# Shaping a nanobody against an EFTu-like domain

Target, a translation elongation factor EFTu-like domain-containing protein: MEEVSPAEEGKLIGKVTHYFSNIGVAVIELSDTLKVGDTIRIVGGETDFNQVVESMEVEHQKVKEAKSGDSVGLKVSQKVRDGYKAYKL

Starting nanobody: EVQLVESGGGLVKPGGSLRLSCAASGFDIEDYAMAWFRQAPGKEREFVSAIYDDGYKEYARSVKGRFTISRDNAKNSLYLQMNSLRAEDTAVYYCAARGGDSFSLGPEEIDYWGQGTLVTVSS

Predicted complex (target, then binder):
């Protein structure tokens, strides 16, 4: 079992609740604030990657900021699954 | 010719329940993202719930836990079970369909709209 570096873990901000594989969009239920321009890290199973949030939607409207309790739709660079955790770096 | 025909609206007291139906013709709902929207007087039409072609169900935060979307592909019909109704749920409810491989269900992305059914929640 490999431990993830503490300097790269970030702050937990949500979890993946669905993935639309045809278009590469993850749905993430937030437990903290997320803004366009933030860097997120998505971790689960053998998956661990960082990406910048370039756009996101809440209830099918583009937003610049989303808050705890929102579910955001955003494109992700790798396949994800339900239950994967999202961190803000 | 494509049609979406809503029914099941009416007057109900707070805390009550209604079940909305939407009968579709001219296309197979199984291949579409199907959604409910609502529009209260003086407000813009807003997303309520969707069921996607892969079976994923989505709810607006304001209705999650109270509303249940479902479909019956054999009857080509979409349903919305609305429980624990509140005054703020008062609106015209619209059935909507979006074809193609798209996540976005903004109102301008919708291919087909029903004519709407009025739900009034009032003492």
């Amino acid at each position: 079992m490999e431990e993830v570096s503490p300097a790269e873990e970030g702050k937990l901000i949500g979890k993946v609740t669905h993935y639309f594989s045809n278009i590469g969009v993850a749905v993430i239920e937030l437990s903290d604030t997320l803004k366009v321009g933030d860097t997120i890290r998505i971790v689960g199973g053998e998956t661990d990657f960082n990406q910048v949030v370039e756009s996101m939607e809440v209830e099918h409207q583009k937003v610049k900021e989303a808050k705890s309790g929102d579910s955001v739709g955003l494109k992700v660079s790798q396949k994800v699954r339900d239950g994967y955790k999202a961190y803000k770096l | 010719e494509v049609q979406l025909v809503e029914s099941g609206g009416g007057l109900v007291k707070p805390g009550g329940s209604l079940r909305l139906s939407c009968a579709a013709s001219g296309f197979d709902i199984e291949d579409y993202a199907m959604a409910w929207f609502r529009q209260a007087p003086g407000k813009e039409r807003e997303f309520v719930s969707a069921i996607y072609d892969d079976g994923y169900k989505e709810y607006a935060r304001s209705v999650k836990g109270r509303f249940t979307i479902s479909r019956d592909n054999a009857k080509n019909s979409l349903y919305l079970q609305m429980n624990s109704l509140r005054a703020e749920d008062t609106a015209v409810y619209y059935c909507a369909a979006r074809g193609g491989d798209s996540f976005s269900l903004g109102p301008e992305e919708i291919d087909y709209w029903g004519q709407g059914t009025l739900v009034t929640v009032s003492s």

The target site combines a hydrophobic patch (Phe20, Ile23, Val25), the rings of His18 and His60, and charged residues including Glu57, Lys62 and Asp70. The binder meets it with its CDR2 and CDR3 loops and part of its framework. Numbering is sequential rather than by an antibody scheme. Nothing here is measured: structures and outcomes alike are computed predictions.

## 1. p.Tyr56His and p.Phe103Ser

Binder Tyr56 in CDR2 rests on target His18 and Phe20, while Phe103 in CDR3 lies against target Phe20, Ile23, Val25, His60 and Gly73. Predicted affinity following both edits turns out far lower.

The variant cannot be placed reliably on the target. Lost hydrophobic contact is a plausible cause, though neither edit can be singled out.

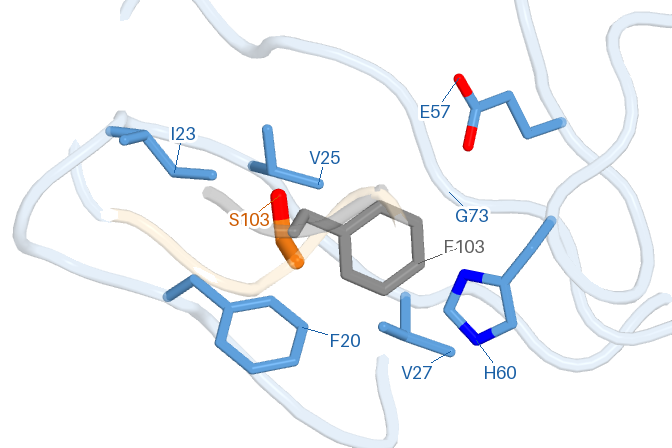
The p.Phe103Ser edit, old side chain gray and new orange, with target residues including Phe20, Val25 and His60 in blue. Only one of the repeated predictions is pictured each time, with dashes for its possible hydrogen bonds; the text counts only contacts that most of the models share.

## 2. p.Glu109Leu

Binder Glu109 in CDR3 makes no lasting contact with the target. When leucine is evaluated for its effect on binding, the predicted call is favorable, and the variant becomes the running best.

Leu109 also stays clear, but binder Asp101 now touches and hydrogen-bonds to target Asn22. The benefit may be indirect, through the shape of the loop.

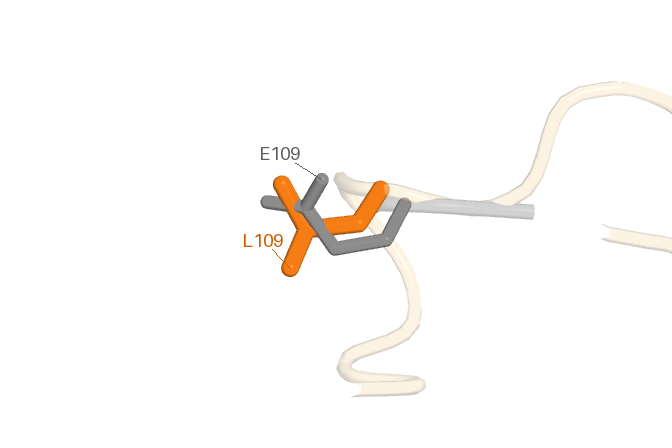
The p.Glu109Leu edit, with no target residue near enough to draw.

## 3. p.Gly106Arg

Binder Gly106 in CDR3 only grazes target His60. Changing it to arginine gives a tighter modelled hold, and the edit is carried forward.

Arg106 forms a salt bridge with target Glu57 and lies against target Lys62. The pairing and packing apparently outweigh the nearness of lysine's positive charge.

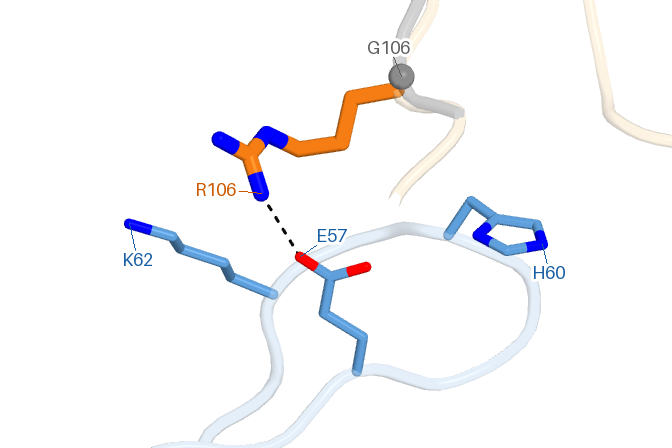
The p.Gly106Arg edit with target Glu57, His60 and Lys62.

## 4. p.Gly55Asp

Binder Gly55 in CDR2 has no persistent partner on the target. If it becomes aspartate, engagement is expected to be roughly preserved; the running best keeps glycine.

Asp55 finds no partner either, which probably explains why the added charge matters so little.

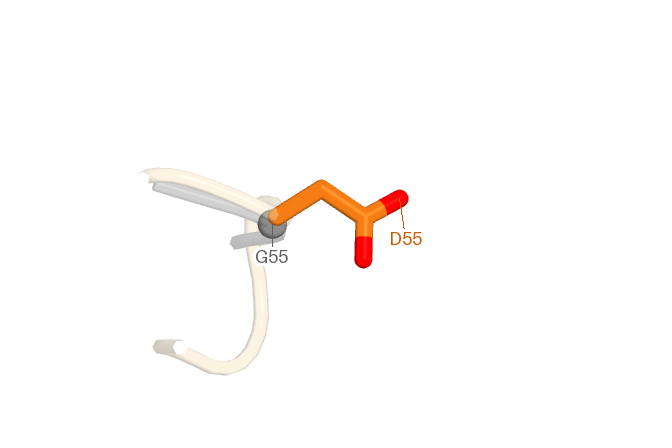
The p.Gly55Asp edit, with no target residue within drawing range.

## 5. p.Arg106Asp

This edit reverses the charge of binder Arg106, which pairs with target Glu57 and touches Lys62. The computed binding call is greatly weakened relative to the running best.

Asp106 merely brushes target His60, and binder Ser104 loses its hydrogen bond to Glu57. A short acid seems ill suited to replace the partner of a glutamate.

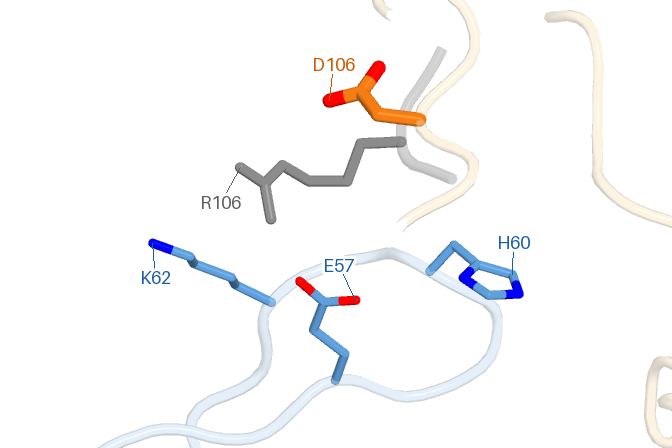
The p.Arg106Asp edit with target Glu57, His60 and Lys62.

## 6. p.Glu58Leu

Binder Glu58 in CDR2 lies against target His60 and hydrogen-bonds to it. With leucine, the modelled complex seems more loosely bound.

Leu58 still touches His60, and binder Arg106 now does too, but the hydrogen bonds from binder positions 58 and 52 vanish. Packing alone apparently cannot replace polar recognition of this ring.

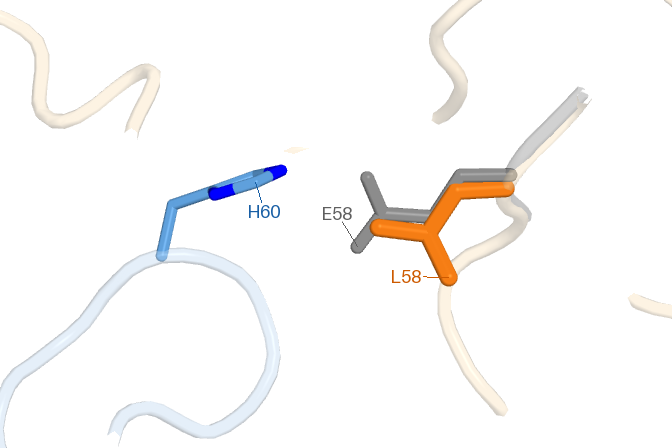
The p.Glu58Leu edit beside target His60.

## 7. p.Tyr52Trp and p.Asp54His

In CDR2, Tyr52 touches target Phe20 and hydrogen-bonds to His60, while Asp54 hydrogen-bonds to target His18. Predicted affinity following these edits turns out much higher, and both join the running best.

Trp52 rests on both Phe20 and His60, giving up the hydrogen bond. His54 keeps the bond to His18 and also meets Phe20, and binder Phe103 gains contact with target Glu57. Fuller aromatic packing probably helps, although the gain belongs to the pair.

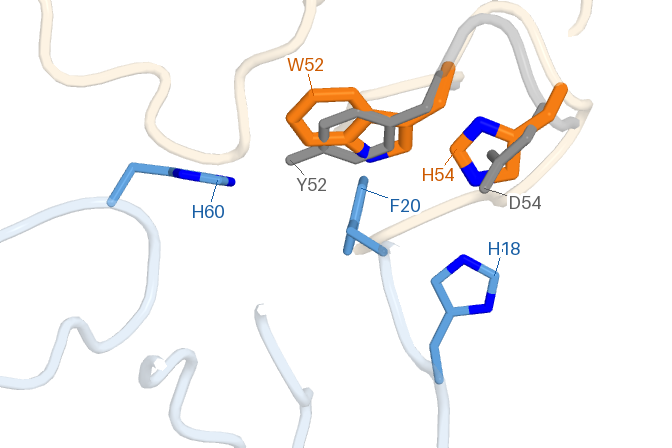
The p.Tyr52Trp and p.Asp54His edits with target His18, Phe20 and His60.

## 8. p.Trp52Leu and p.Ser102Val

Binder Trp52 spans target Phe20 and His60; Ser102 in CDR3 skims target Phe20 and Ile23. Evaluated together, the edits receive a strongly unfavorable binding prediction.

Leu52 retains only Phe20, and Val102 scarcely reaches Ile23. Binder His54 loses target His18 and Phe20, and Phe103 loses target Glu57. The broad tryptophan ring may support its neighbours, but valine could share the blame.

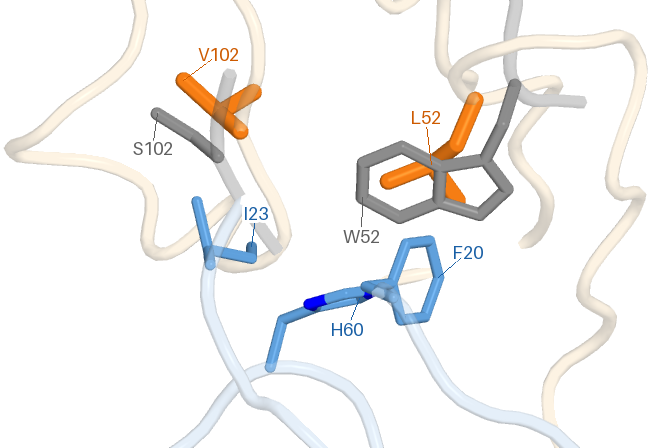
The p.Trp52Leu and p.Ser102Val edits with target Phe20, Ile23 and His60.

## 9. p.Tyr56Asn and p.Ser104Thr

Binder Tyr56 covers target His18 and Phe20, and Ser104 in CDR3 hydrogen-bonds to target Glu57. The predicted effect of changing both is a much looser hold.

Thr104 keeps its bond and binder Phe103 picks up target Ile23, but Asn56 makes no stable contact. Binder Trp52 and His54 both lose Phe20, and His54 its bond to His18. This suggests that tyrosine holds the CDR2 rings in place, without excluding a cost from threonine.

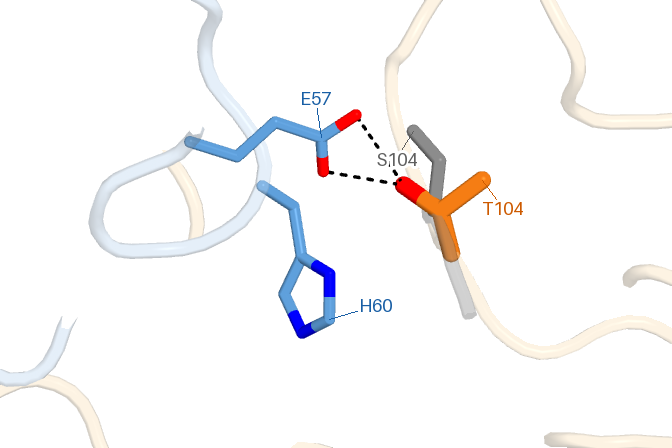
The p.Ser104Thr edit with target Glu57 and His60.

## 10. p.Arg106Gly

Binder Arg106 reaches target Glu57 and Lys62. If the binder returns to glycine, its engagement is expected to be impaired.

Only a faint touch on target His60 remains. The salt bridge and packing seem to matter even with the remodelled CDR2.

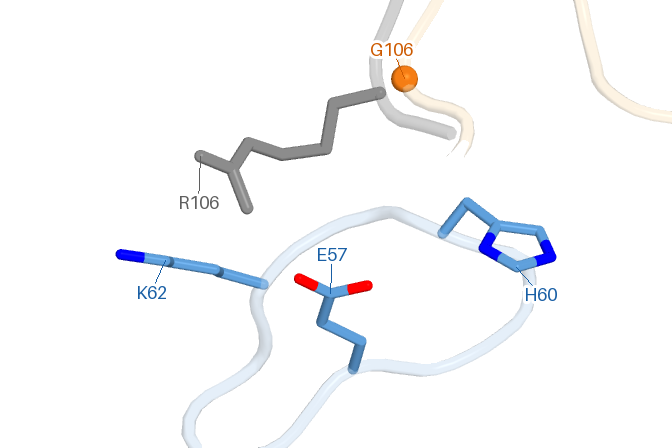
The p.Arg106Gly edit with target Glu57, His60 and Lys62.

## 11. p.His54Tyr

Binder His54 hydrogen-bonds to target His18 and leans on Phe20. For tyrosine, the predicted binding call is weakened relative to the running best.

Tyr54 still bonds to His18 but lies against that residue instead of Phe20. Histidine's smaller ring may be better sized to serve both partners.

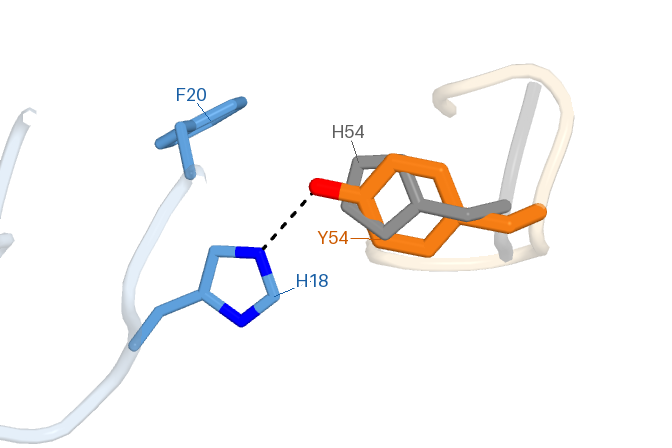
The p.His54Tyr edit with target His18 and Phe20.

## 12. p.Ser104Arg

Binder Ser104 offers a hydrogen bond to target Glu57. With arginine there, the computed complex seems far more loosely bound.

Arg104 lies along Glu57 and forms a salt bridge, yet binder Phe103 loses that glutamate and binder Arg106 loses its packing against target Lys62. The long side chain probably displaces more than its charge repays.

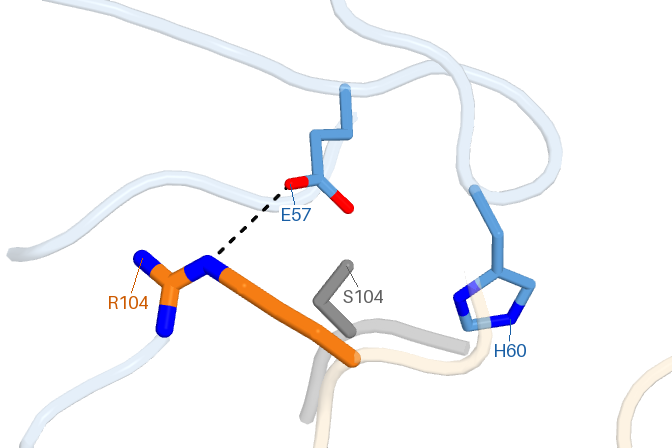
The p.Ser104Arg edit with target Glu57 and His60.

## 13. p.Leu105His

Binder Leu105 in CDR3 presses against target His60, with a backbone hydrogen bond between them. Predicted affinity following the switch to histidine turns out far lower.

No dependable bound arrangement emerges, so contacts cannot explain the result. A polar ring may fit poorly where leucine sits.

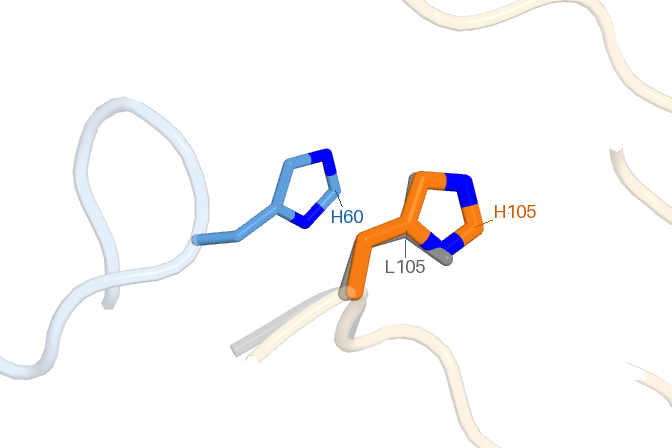
The p.Leu105His edit beside target His60.

## 14. p.Phe103Thr

Binder Phe103 now sits among target Phe20, Val25, Glu57, His60 and Gly73. When threonine is evaluated, the predicted effect on binding is strongly unfavorable.

Thr103 reaches only target Phe20 and Ile23, and binder Asp101 lets go of target Asn22. A small polar residue presumably cannot fill the space the phenyl ring occupies.

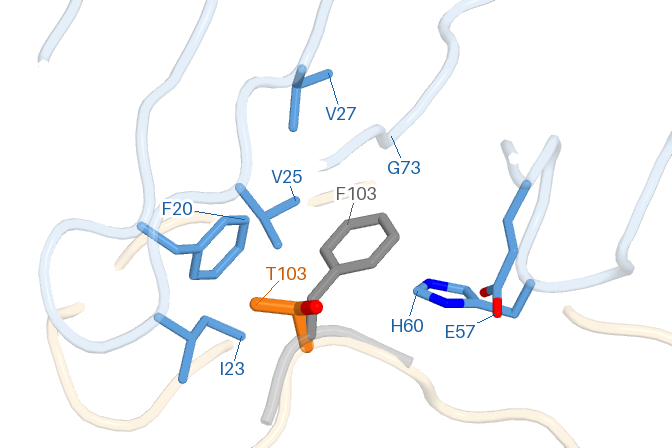
The p.Phe103Thr edit with target residues including Phe20, Ile23, Val25 and His60.

## 15. p.Glu58Leu

Binder Glu58 still touches and hydrogen-bonds to target His60, now in a design carrying Trp52 and His54. Changing it to leucine makes the modelled hold much looser.

Leu58 hardly reaches target His60 and Ser71, and binder Phe103 loses target Glu57. Binder Tyr56 and Phe103 gain target Val27, and binder Ala60 gains target Glu59, without compensating. Both leucine variants point to the value of the hydrogen bond.

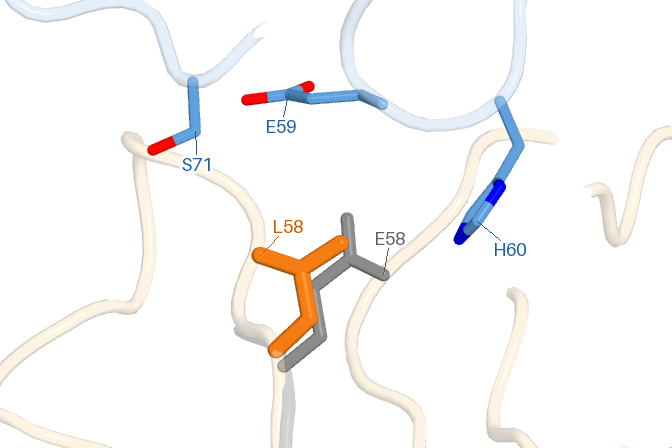
The p.Glu58Leu edit with target Glu59, His60 and Ser71.

## 16. p.Arg106Asp

Binder Arg106, paired with target Glu57 and touching Lys62, is reversed in charge again, now alongside Trp52 and His54. If the binder takes on aspartate, engagement is predicted to be impaired.

Asp106 just skims target His60, while binder Tyr56 gains target Val27. Since glycine also does worse, losing arginine's contacts may suffice as an explanation, without invoking repulsion.

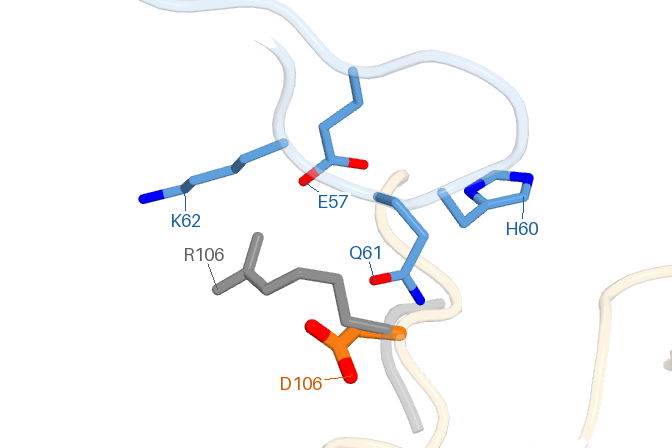
The p.Arg106Asp edit with target Glu57, His60, Gln61 and Lys62.

## What the target asks of a binder

The overall best is variant 7, carrying p.Tyr52Trp, p.Asp54His, p.Gly106Arg and p.Glu109Leu. Its interface is confidently modelled, and its predicted binding is far better than the start's.

Final sequence: EVQLVESGGGLVKPGGSLRLSCAASGFDIEDYAMAWFRQAPGKEREFVSAIWDHGYKEYARSVKGRFTISRDNAKNSLYLQMNSLRAEDTAVYYCAARGGDSFSLRPELIDYWGQGTLVTVSS

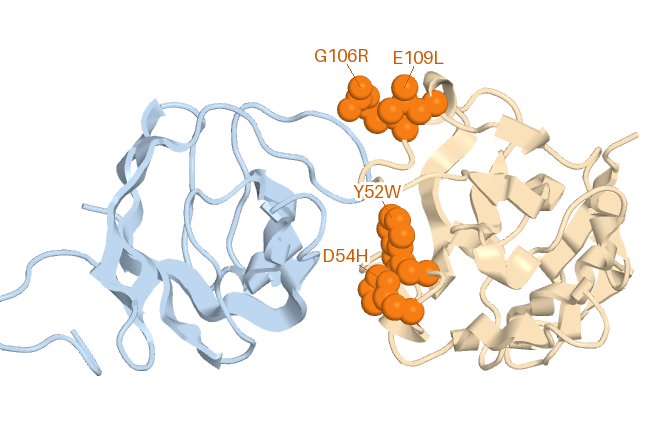
The final complex, target pale blue and binder pale orange, with side chains that differ from the start as orange spheres.

The predictions favor surrounding target Phe20 with rings: binder Trp52, His54, Tyr56 and Phe103, with His54 also bonding to target His18. At target His60, they favor a hydrogen-bonding glutamate at binder position 58 and a nonpolar leucine at 105. Target Glu57 is best served by a small serine at binder position 104 and a long, positive arginine at 106. Binder Leu109 appears to help indirectly. Framework Phe47 touches target His60 and framework Arg61 pairs with target Asp70, though neither is tested by an edit.

The predictions disfavor shrinking the aromatic residues, tyrosine at 54, leucine at 58, histidine at 105, and glycine or aspartate at 106. They also disfavor arginine at 104, where a new salt bridge comes at the expense of neighbouring contacts.